# Side-chain replacements in a nanobody against a VRR-NUC domain-containing protein

Target, a VRR-NUC domain-containing protein from Pseudomonadota: MMTVEKDIEKYLIKRAKEIGALVRKCQWVGHNHCPDRILMLPHMTLWVEVKAPKQKPRAGQQREHERMRQHGQWVTVVASRADVDCLIAKLNDSES

Starting nanobody (both chains are numbered sequentially): QVQLVESGGGSVQAGGSLRLSCAASGTIDRIAGIGWFRQAPGKEREGVAALDALQYITYYADSVKGRFTVSLDNAKNTVYLQMNSLKPEDTALYYCAATRRLRWSFDAPSDYRYWGQGTQVTVSA

Folding the sequences together gives this model.
């Protein structure tokens, strides 16, 4: 039986692959709060944290995400299948 | 394919507050950035505040930091600009703007393709 968070993550992987992303599970060695997944597209790389519905990143995760953004990384959070659909729409149809 | 309609402008005394609204319609799920510009007579249009809709982070011009707050109501597809501690120099025509470009600068008008009609804000001494 799959948890709601694992269901959302599986859906993210499926939808990201459909638009041509290389998707990998991520973990820092020696540091905390790595986002769950990296999505690699030909023209950008995006880090995604997956949460159960109505949950937000903990304070330590928020600080790590901001630090990553300050170093040029794209970091976002999804907490539903709808969030995933919205994210994928932005990645698939963005204007250059 | 994106329409933006501003509202909430008006006249207020210095030190007062106003909340501007920008209602978005059309293919809005593909908007990557949305924000606010302003233009006073005889001056260039300047960026005020914006929301990155991919990462849900915000940007502010130095002149408004701590006084203005941009926020989003997803249920209404409406972006707000809460303007507190208003000063006469905040008097301007305020525009809502949106971009579908993933790489954009919050304060660069040329990065935004979709624009509202503008709403006037007048702050009296």
């Amino acid at each position: 039986m799959m948890t709601v968070e694992k269901d959302i993550e599986k859906y993210l992987i499926k939808r990201a692959k459909e638009i041509g992303a290389l998707v990998r599970k991520c973990q820092w060695v020696g540091h905390n709060h790595c986002p769950d997944r990296i999505l690699m597209l030909p023209h950008m790389t995006l880090w995604v944290e997956v949460k159960a519905p109505k949950q937000k990143p903990r304070a330590g995760q928020q600080r790590e995400h901001e630090r990553m953004r300050q170093h040029g990384q794209w970091v976002t959070v999804v907490a539903s299948r709808a969030d995933v659909d919205c994210l994928i729409a932005k990645l698939n149809d963005s204007e250059s | 394919q994106v329409q933006l309609v501003e509202s909430g402008g008006g006249s207020v005394q210095a030190g007062g507050s106003l909340r501007l609204s920008c209602a978005a319609s059309g293919t809005i799920d593909r908007i990557a950035g949305i924000g606010w510009f302003r233009q006073a007579p005889g001056k260039e249009r300047e960026g005020v505040a914006a929301l990155d809709a991919l990462q849900y982070i915000t940007y502010y011009a130095d002149s408004v930091k701590g006084r203005f707050t941009v926020s989003l109501d997803n249920a209404k597809n409406t972006v707000y600009l809460q303007m507190n501690s208003l000063k006469p120099e905040d008097t301007a025509l305020y525009y809502c703007a949106a971009t579908r470009r993933l790489r954009w600068s919050f304060d660069a008008p040329s990065d935004y393709r979709y624009w509202g009609q503008g709403t006037q804000v007048t702050v009296s001494a």

Nothing here has been measured: every structure and every effect on binding comes from a computational prediction.

1. The first variant combines p.Asp29Lys in the binder's CDR1 loop with p.Ala53Val and p.Leu54Ala in CDR2. The backbone of Asp29 hydrogen-bonds to target Lys90, which Ala53 grazes. Leu54 rests against target Trp74 and Lys90, and its backbone bonds to target Thr76. The result is a large predicted loss, with no reliable placement of the binder. Shortening Leu54 may remove useful hydrophobic contact, but any of the replacements could be responsible.

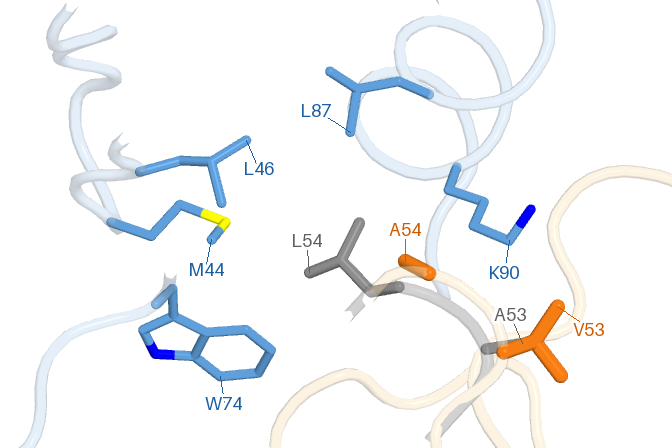
Close-up of p.Leu54Ala and p.Ala53Val laid onto the earlier pose near target Trp74 and Lys90, with old side chains gray, new ones orange and target residues blue. The close-ups each come from a single predicted structure, whose polar contacts are dashed; some don't hold up in repeat predictions, and the text doesn't count them.

2. Again from the starting design, p.Asp29Val is paired with p.Ile57Val. Asp29 has its backbone bond to target Lys90, and Ile57, in CDR2, leans on target Arg69. The predicted effect is negative. The complex is too uncertain to show whether branching at 29 or the shorter side chain at 57 matters more.

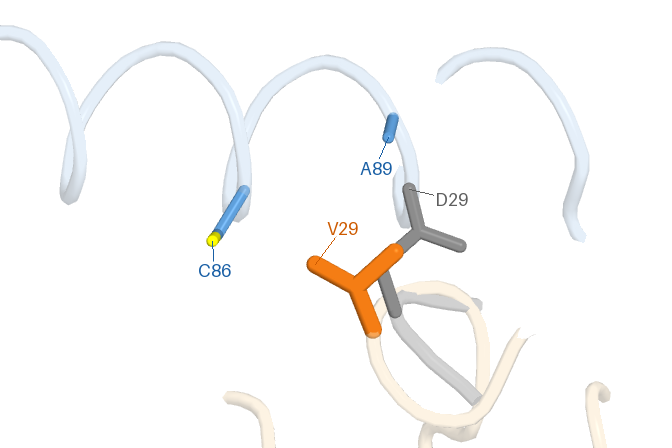
Close-up of p.Asp29Val with target Cys86 and Ala89.

3. Here p.Asp29Ala accompanies p.Arg101Pro and p.Leu102Phe in CDR3. Asp29 bonds to target Lys90, Arg101 has no lasting contact, and Leu102 lies against target Trp74 and Ser94. The combination is computed to be unfavorable and gives no dependable pose. Proline could constrain the loop, or phenylalanine could crowd it.

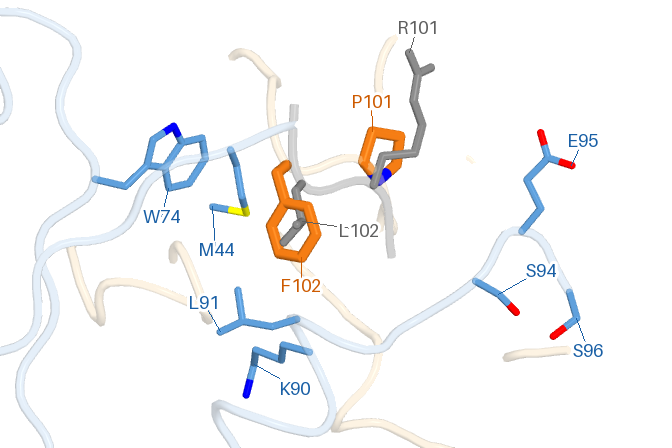
Close-up of p.Leu102Phe and p.Arg101Pro with target residues including Met44, Trp74 and Ser94.

4. The replacements p.Asp29Asn and p.Arg101Thr remove the charges from the residue bonded to target Lys90 and from an arginine with no steady partner. Predicted binding is essentially unchanged, so the starting design stays. Asn29 keeps the backbone bond, and Thr101 meets target Glu95 and Ser96. Neither original charge appears essential.

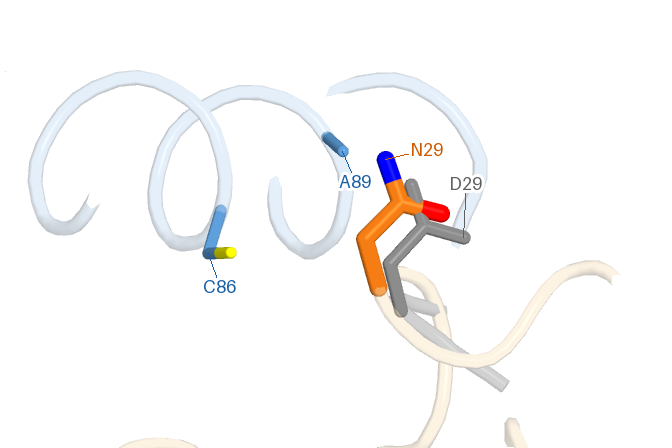
Close-up of p.Asp29Asn with target Cys86 and Ala89.

5. The replacement p.Arg103Leu alters a CDR3 residue that lies on target Trp74 and hydrogen-bonds to the backbone of target His43. It is predicted to diminish binding, and the binder's position becomes uncertain. Leucine cannot donate a side-chain hydrogen bond and lacks arginine's reach, which probably accounts for the loss.

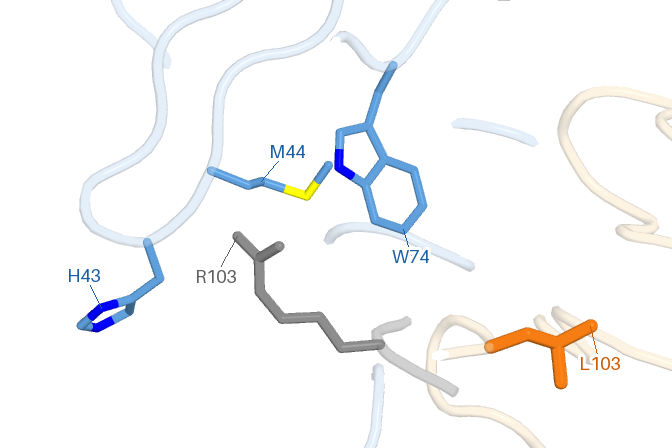
Close-up of p.Arg103Leu laid onto the earlier pose, with target His43, Met44 and Trp74.

6. Now p.Asp29Ala comes alone, at the residue whose backbone bonds to target Lys90. There is a predicted gain, and this becomes the best design so far. Ala29 keeps the bond and fits against Cys86 on the same target helix, while binder Arg100 gains a salt bridge to target Glu95. A methyl group probably suits this spot better than a carboxylate. The loss in variant 3 therefore points to its CDR3 replacements.

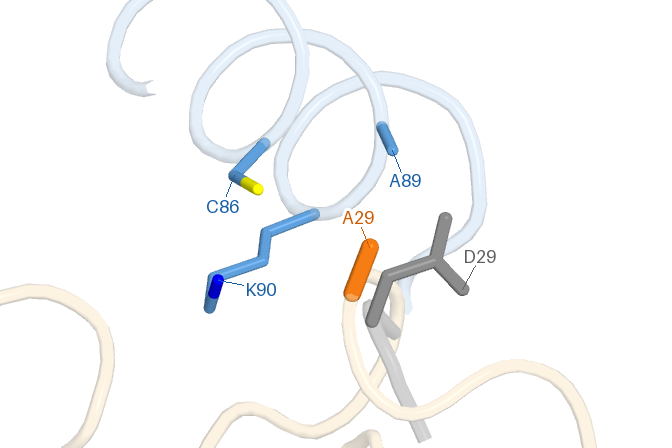
Close-up of p.Asp29Ala with target Cys86, Ala89 and Lys90.

7. This variant adds p.Ile31Gln, p.Gln55Trp and p.Arg100His. Ile31, in CDR1, skims target Lys90. Gln55, in CDR2, rests on target Trp74 and hydrogen-bonds to target Arg69 and the backbone of target Val75. Arg100, in CDR3, holds target Glu95 through packing, a backbone bond and the salt bridge. The predicted effect is strongly negative, and no trustworthy pose emerges. Tryptophan is unlikely to reproduce glutamine's bonds, though its share of the loss is unknown.

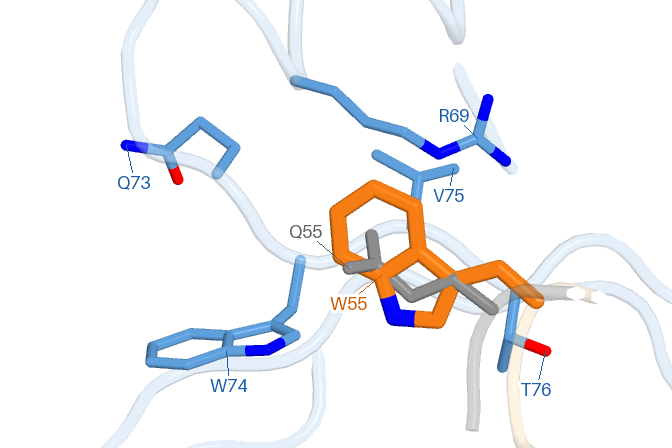
Close-up of p.Gln55Trp laid onto the earlier pose, with target residues including Arg69, Trp74 and Val75.

8. With p.Ala53Leu, a residue that just brushes target Lys90 grows larger. This is predicted to boost binding and is carried forward. Leu53 still hardly meets Lys90. In CDR3, Leu102 trades target Ser94 for Ser96, Arg100 loses its backbone bond to target Glu95, and Arg101 loses contact with that glutamate. These contacts do not explain the gain.

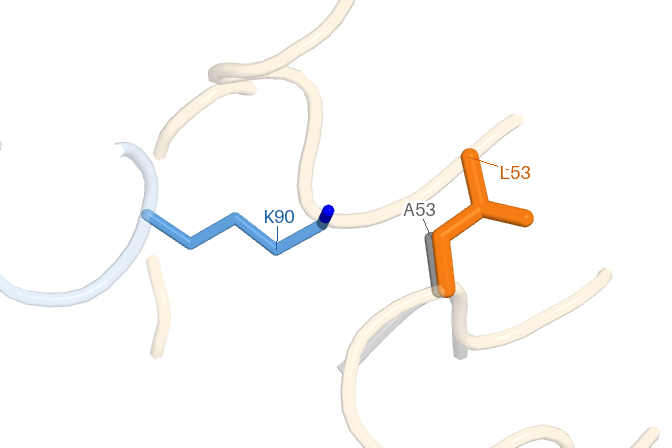
Close-up of p.Ala53Leu with target Lys90.

9. Next come p.Ile28Leu and p.Arg30Pro in CDR1, together with p.Arg100Lys. Ile28 has no steady contact. Arg30 lies against target Ala89 and forms a salt bridge to target Asp93, while Arg100 forms salt bridges to target Asp93 and Glu95. The set is computed to be favorable and becomes the best design so far. Leu28 grazes target Lys90, Pro30 still covers Ala89 and Asp93, and Lys100 packs against Glu95 with a backbone-to-backbone bond. Binder Arg101 meets target Glu95 and Ser96, and Leu102 returns to target Ser94, leaving Met44 and Ser96. The salt bridges seem dispensable. Proline may steady CDR1, but its contribution is not isolated.

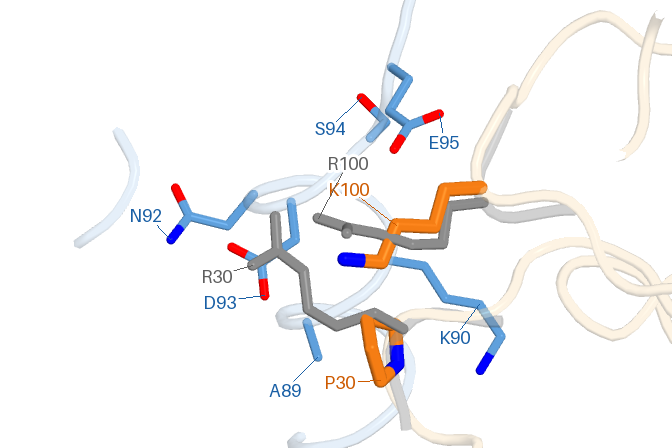
Close-up of p.Arg100Lys and p.Arg30Pro with target residues including Ala89, Asp93 and Glu95.

10. The pair p.Tyr56Trp and p.Leu102Met changes a CDR2 residue lightly touching target Thr76 and Val77 and a CDR3 residue resting on target Ser94. A predicted loss follows. Trp56 only skims Val77, while Met102 adds contact with target Met44 and a backbone bond to target Glu95. Binder Pro30 leaves target Ala89, and Arg101 leaves target Ser96. The contacts are mixed and identify no clear cause.

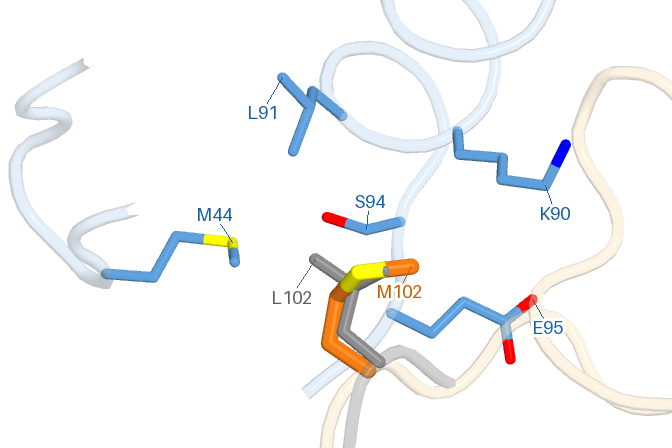
Close-up of p.Leu102Met with target residues including Met44, Ser94 and Glu95.

11. The replacement p.Leu53Ile swaps isomers at a position in only faint contact with target Lys90. It is predicted to diminish binding sharply. Ile53 presses more closely on Lys90, but binder Pro30 loses target Ala89. Branching next to the backbone may disturb how CDR1 and CDR2 sit together, a cost that closer contact does not repay.

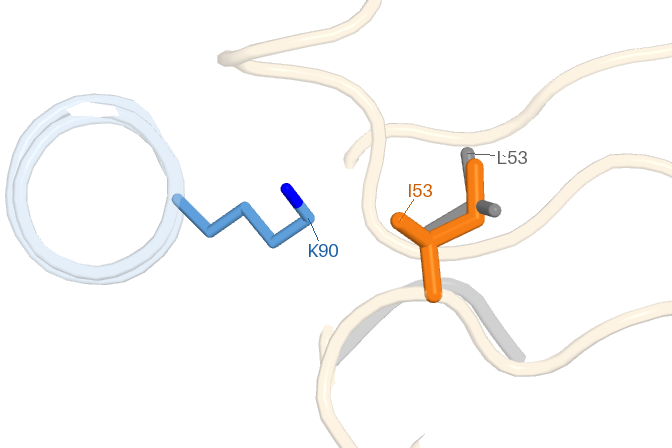
Close-up of p.Leu53Ile with target Lys90.

12. This variant carries p.Ala29Leu and p.Arg101Leu. Ala29 contacts target Cys86 and Lys90, and Arg101 lies along target Glu95 and Ser96. The pair is computed to be highly unfavorable. Leu29 keeps both partners, Leu101 keeps only Glu95, and binder Pro30 again leaves target Ala89. A larger residue at 29 might push CDR1 off the helix, although the change at 101 could matter as much.

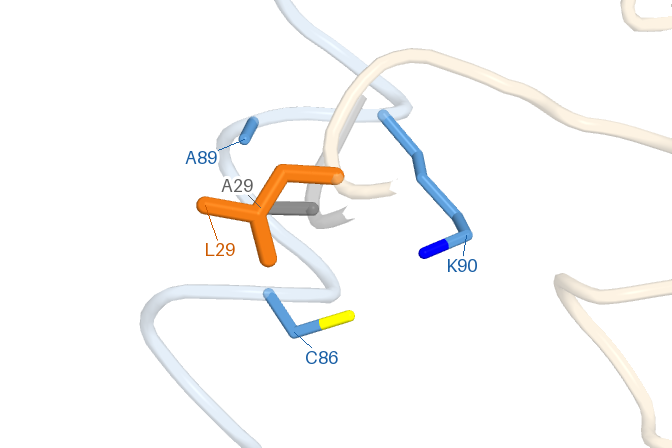
Close-up of p.Ala29Leu with target Cys86, Ala89 and Lys90.

13. In CDR3, p.Lys100Tyr is combined with p.Arg101Ser. Lys100 packs and backbone-bonds with target Glu95, while Arg101 touches target Glu95 and Ser96. The predicted loss is large, and the binder finds no convincing placement. Removing both positive charges beside the target's acidic tail is a possible cause, as is the bulk of tyrosine.

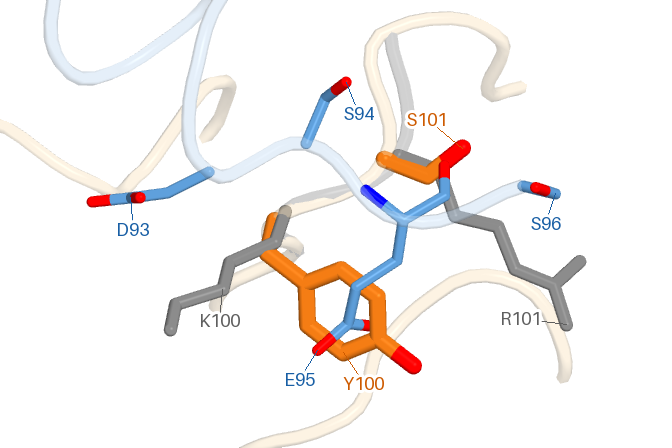
Close-up of p.Lys100Tyr and p.Arg101Ser laid onto the earlier pose, with target Asp93, Ser94, Glu95 and Ser96.

14. The replacements p.Ala32Met and p.Tyr56His involve marginal contacts: Ala32, in CDR1, with target Lys90, and Tyr56 with target Thr76 and Val77. The predicted effect is positive, and both are kept. Met32 packs against Lys90, and His56 hydrogen-bonds to Thr76. Binder Leu102 gains target Met44 and a backbone bond to target Glu95, while Arg101 lets go of the tail. Methionine plausibly suits the lysine's hydrocarbon stem and histidine the threonine's polarity, so either could help.

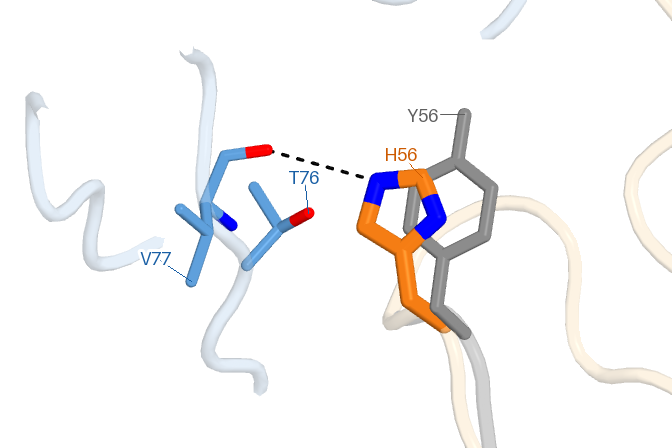
Close-up of p.Tyr56His with target Thr76 and Val77.

15. In CDR2, p.Leu54Phe joins p.Ile57Thr. Leu54 lies against target Leu46 and Lys90 with a backbone bond to target Thr76, and Ile57 rests on target Arg69. The variant is predicted to diminish binding greatly. Phe54 retains those contacts and also reaches target Met44, Trp74, Leu87 and Leu91, while Thr57 stays on Arg69. The contacts alone do not explain this. The ring may overfill the hydrophobic patch, or threonine may cover the arginine less well.

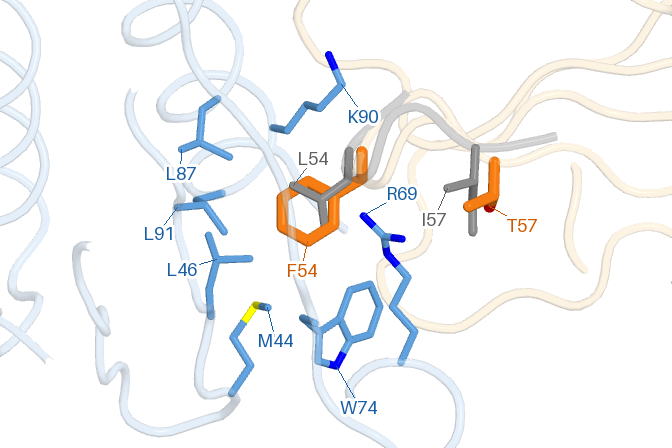
Close-up of p.Leu54Phe and p.Ile57Thr with target residues including Leu46, Arg69, Trp74 and Lys90.

16. This variant brings together p.Pro30Ala, p.Leu53Gly and p.Leu102Ile. Pro30 sits on target Asp93, and Leu53 grazes target Lys90. Leu102 contacts target His43, Met44 and Trp74 and backbone-bonds to target Glu95. The outcome is a large predicted loss. Ala30 and Gly53 keep their partners, and Ile102 gives up His43 but meets target Ser94. Binder Leu54 loses Lys90, and His56 loses its bond to target Thr76. Those CDR2 losses suggest that glycine loosens the loop, though it is not tested alone.

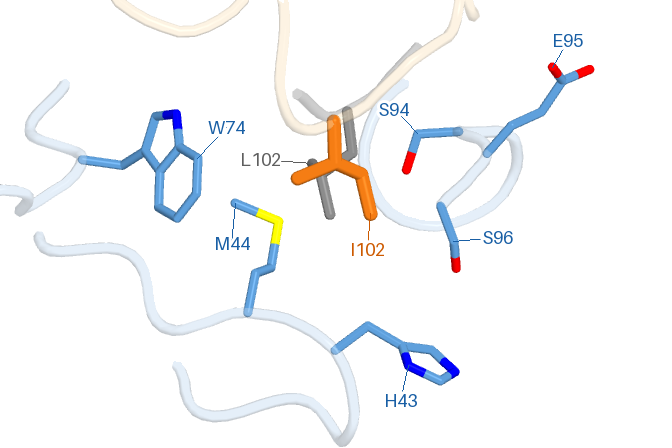
Close-up of p.Leu102Ile with target residues including His43, Met44, Trp74 and Glu95.

17. Here p.Ile31Phe is paired with p.Leu102Arg. Ile31 brushes target Lys90, and Leu102 has the same partners as before: target His43, Met44, Trp74 and Glu95. The pair is computed to be favorable and becomes the best design so far. Phe31 remains peripheral. Arg102 keeps leucine's partners, extends along target Ser94 to Ser96, and hydrogen-bonds to both the side chain and backbone of Ser94. Binder Arg103 shifts its bond from target His43 to the backbone of target Gly72, and Leu54 leaves target Leu46. Arginine's long stem and polar tip seem suited to this mixed surface, but Phe31 may also contribute.

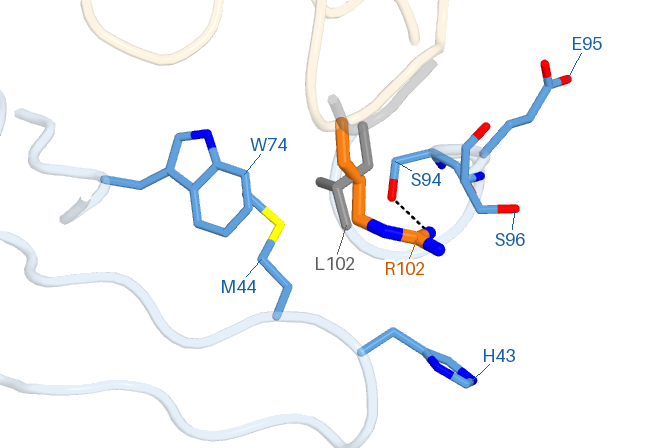
Close-up of p.Leu102Arg with target His43, Met44, Trp74, Ser94, Glu95 and Ser96.

18. The replacement p.Leu28Val shortens a residue that only skims target Lys90. The predicted effect is neutral, and Leu28 stays. Val28 has no lasting contact, while binder Met32 reaches target Met44 and Lys100 forms a salt bridge to target Asp93. Position 28 probably tolerates the change because it sits at the interface's edge.

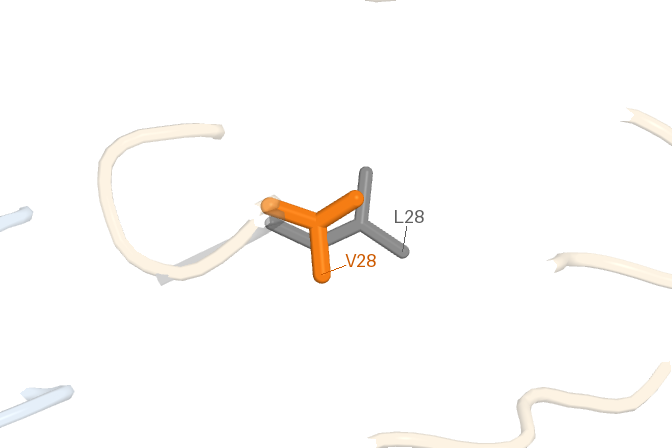
Close-up of p.Leu28Val, with no target residue near enough to be drawn.

19. Now p.Lys100Tyr is made alone, at the residue that packs and backbone-bonds with target Glu95. It is computed to be strongly unfavorable. Tyr100 touches Glu95 but loses the bond. Binder Arg102 loses its bonds to the backbones of target Ser94 and Glu95, and Arg103 loses its bond to target Gly72. The bulky, neutral ring likely puts CDR3 out of register, which could also explain variant 13.

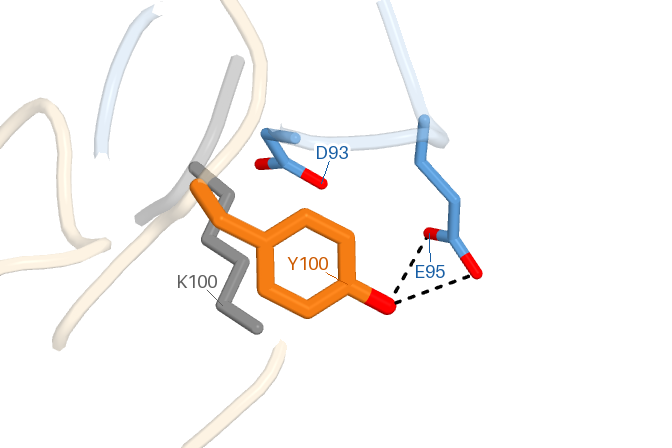
Close-up of p.Lys100Tyr with target Asp93 and Glu95.

The best design overall is variant 17, with a confidently modelled interface and a large predicted gain over the start. It carries p.Ile28Leu, p.Asp29Ala, p.Arg30Pro, p.Ile31Phe, p.Ala32Met, p.Ala53Leu, p.Tyr56His, p.Arg100Lys and p.Leu102Arg.

Final sequence: QVQLVESGGGSVQAGGSLRLSCAASGTLAPFMGIGWFRQAPGKEREGVAALDLLQHITYYADSVKGRFTVSLDNAKNTVYLQMNSLKPEDTALYYCAATKRRRWSFDAPSDYRYWGQGTQVTVSA

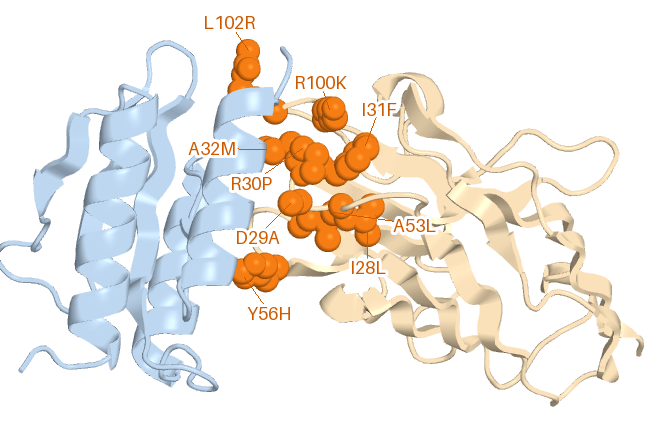
The whole final complex, with the target pale blue, the binder pale orange and the side chains that differ from the start as orange spheres.

Along the target helix from Cys86 to Asp93, the predictions favor a nonpolar CDR1: a small alanine at 29, with its backbone bonded to target Lys90, alongside Pro30 and Met32. In CDR2 they favor Leu54 against target Trp74 and Lys90, Gln55 hydrogen-bonding to target Arg69 and Val75, and Ile57 against that arginine. Leucine is preferred at 53 despite scant direct contact. His56 arrives with a gain, but its bond to target Thr76 is not among the final design's steady contacts.

In CDR3 the predictions favor long, basic side chains: Lys100 beside target Glu95, Arg102 spanning target Met44, Trp74 and the tail, and Arg103 lying on Trp74 while bonding to the target's backbone. Packing and backbone hydrogen bonds appear to matter more than salt bridges.

The clearest residues to avoid, each computed to be unfavorable alone, are isoleucine at 53, tyrosine at 100 and leucine at 103. Larger side chains at 29, aromatic rings at 54 or 55 and glycine at 53 are also suspect, though their predicted losses come only in combination with other replacements.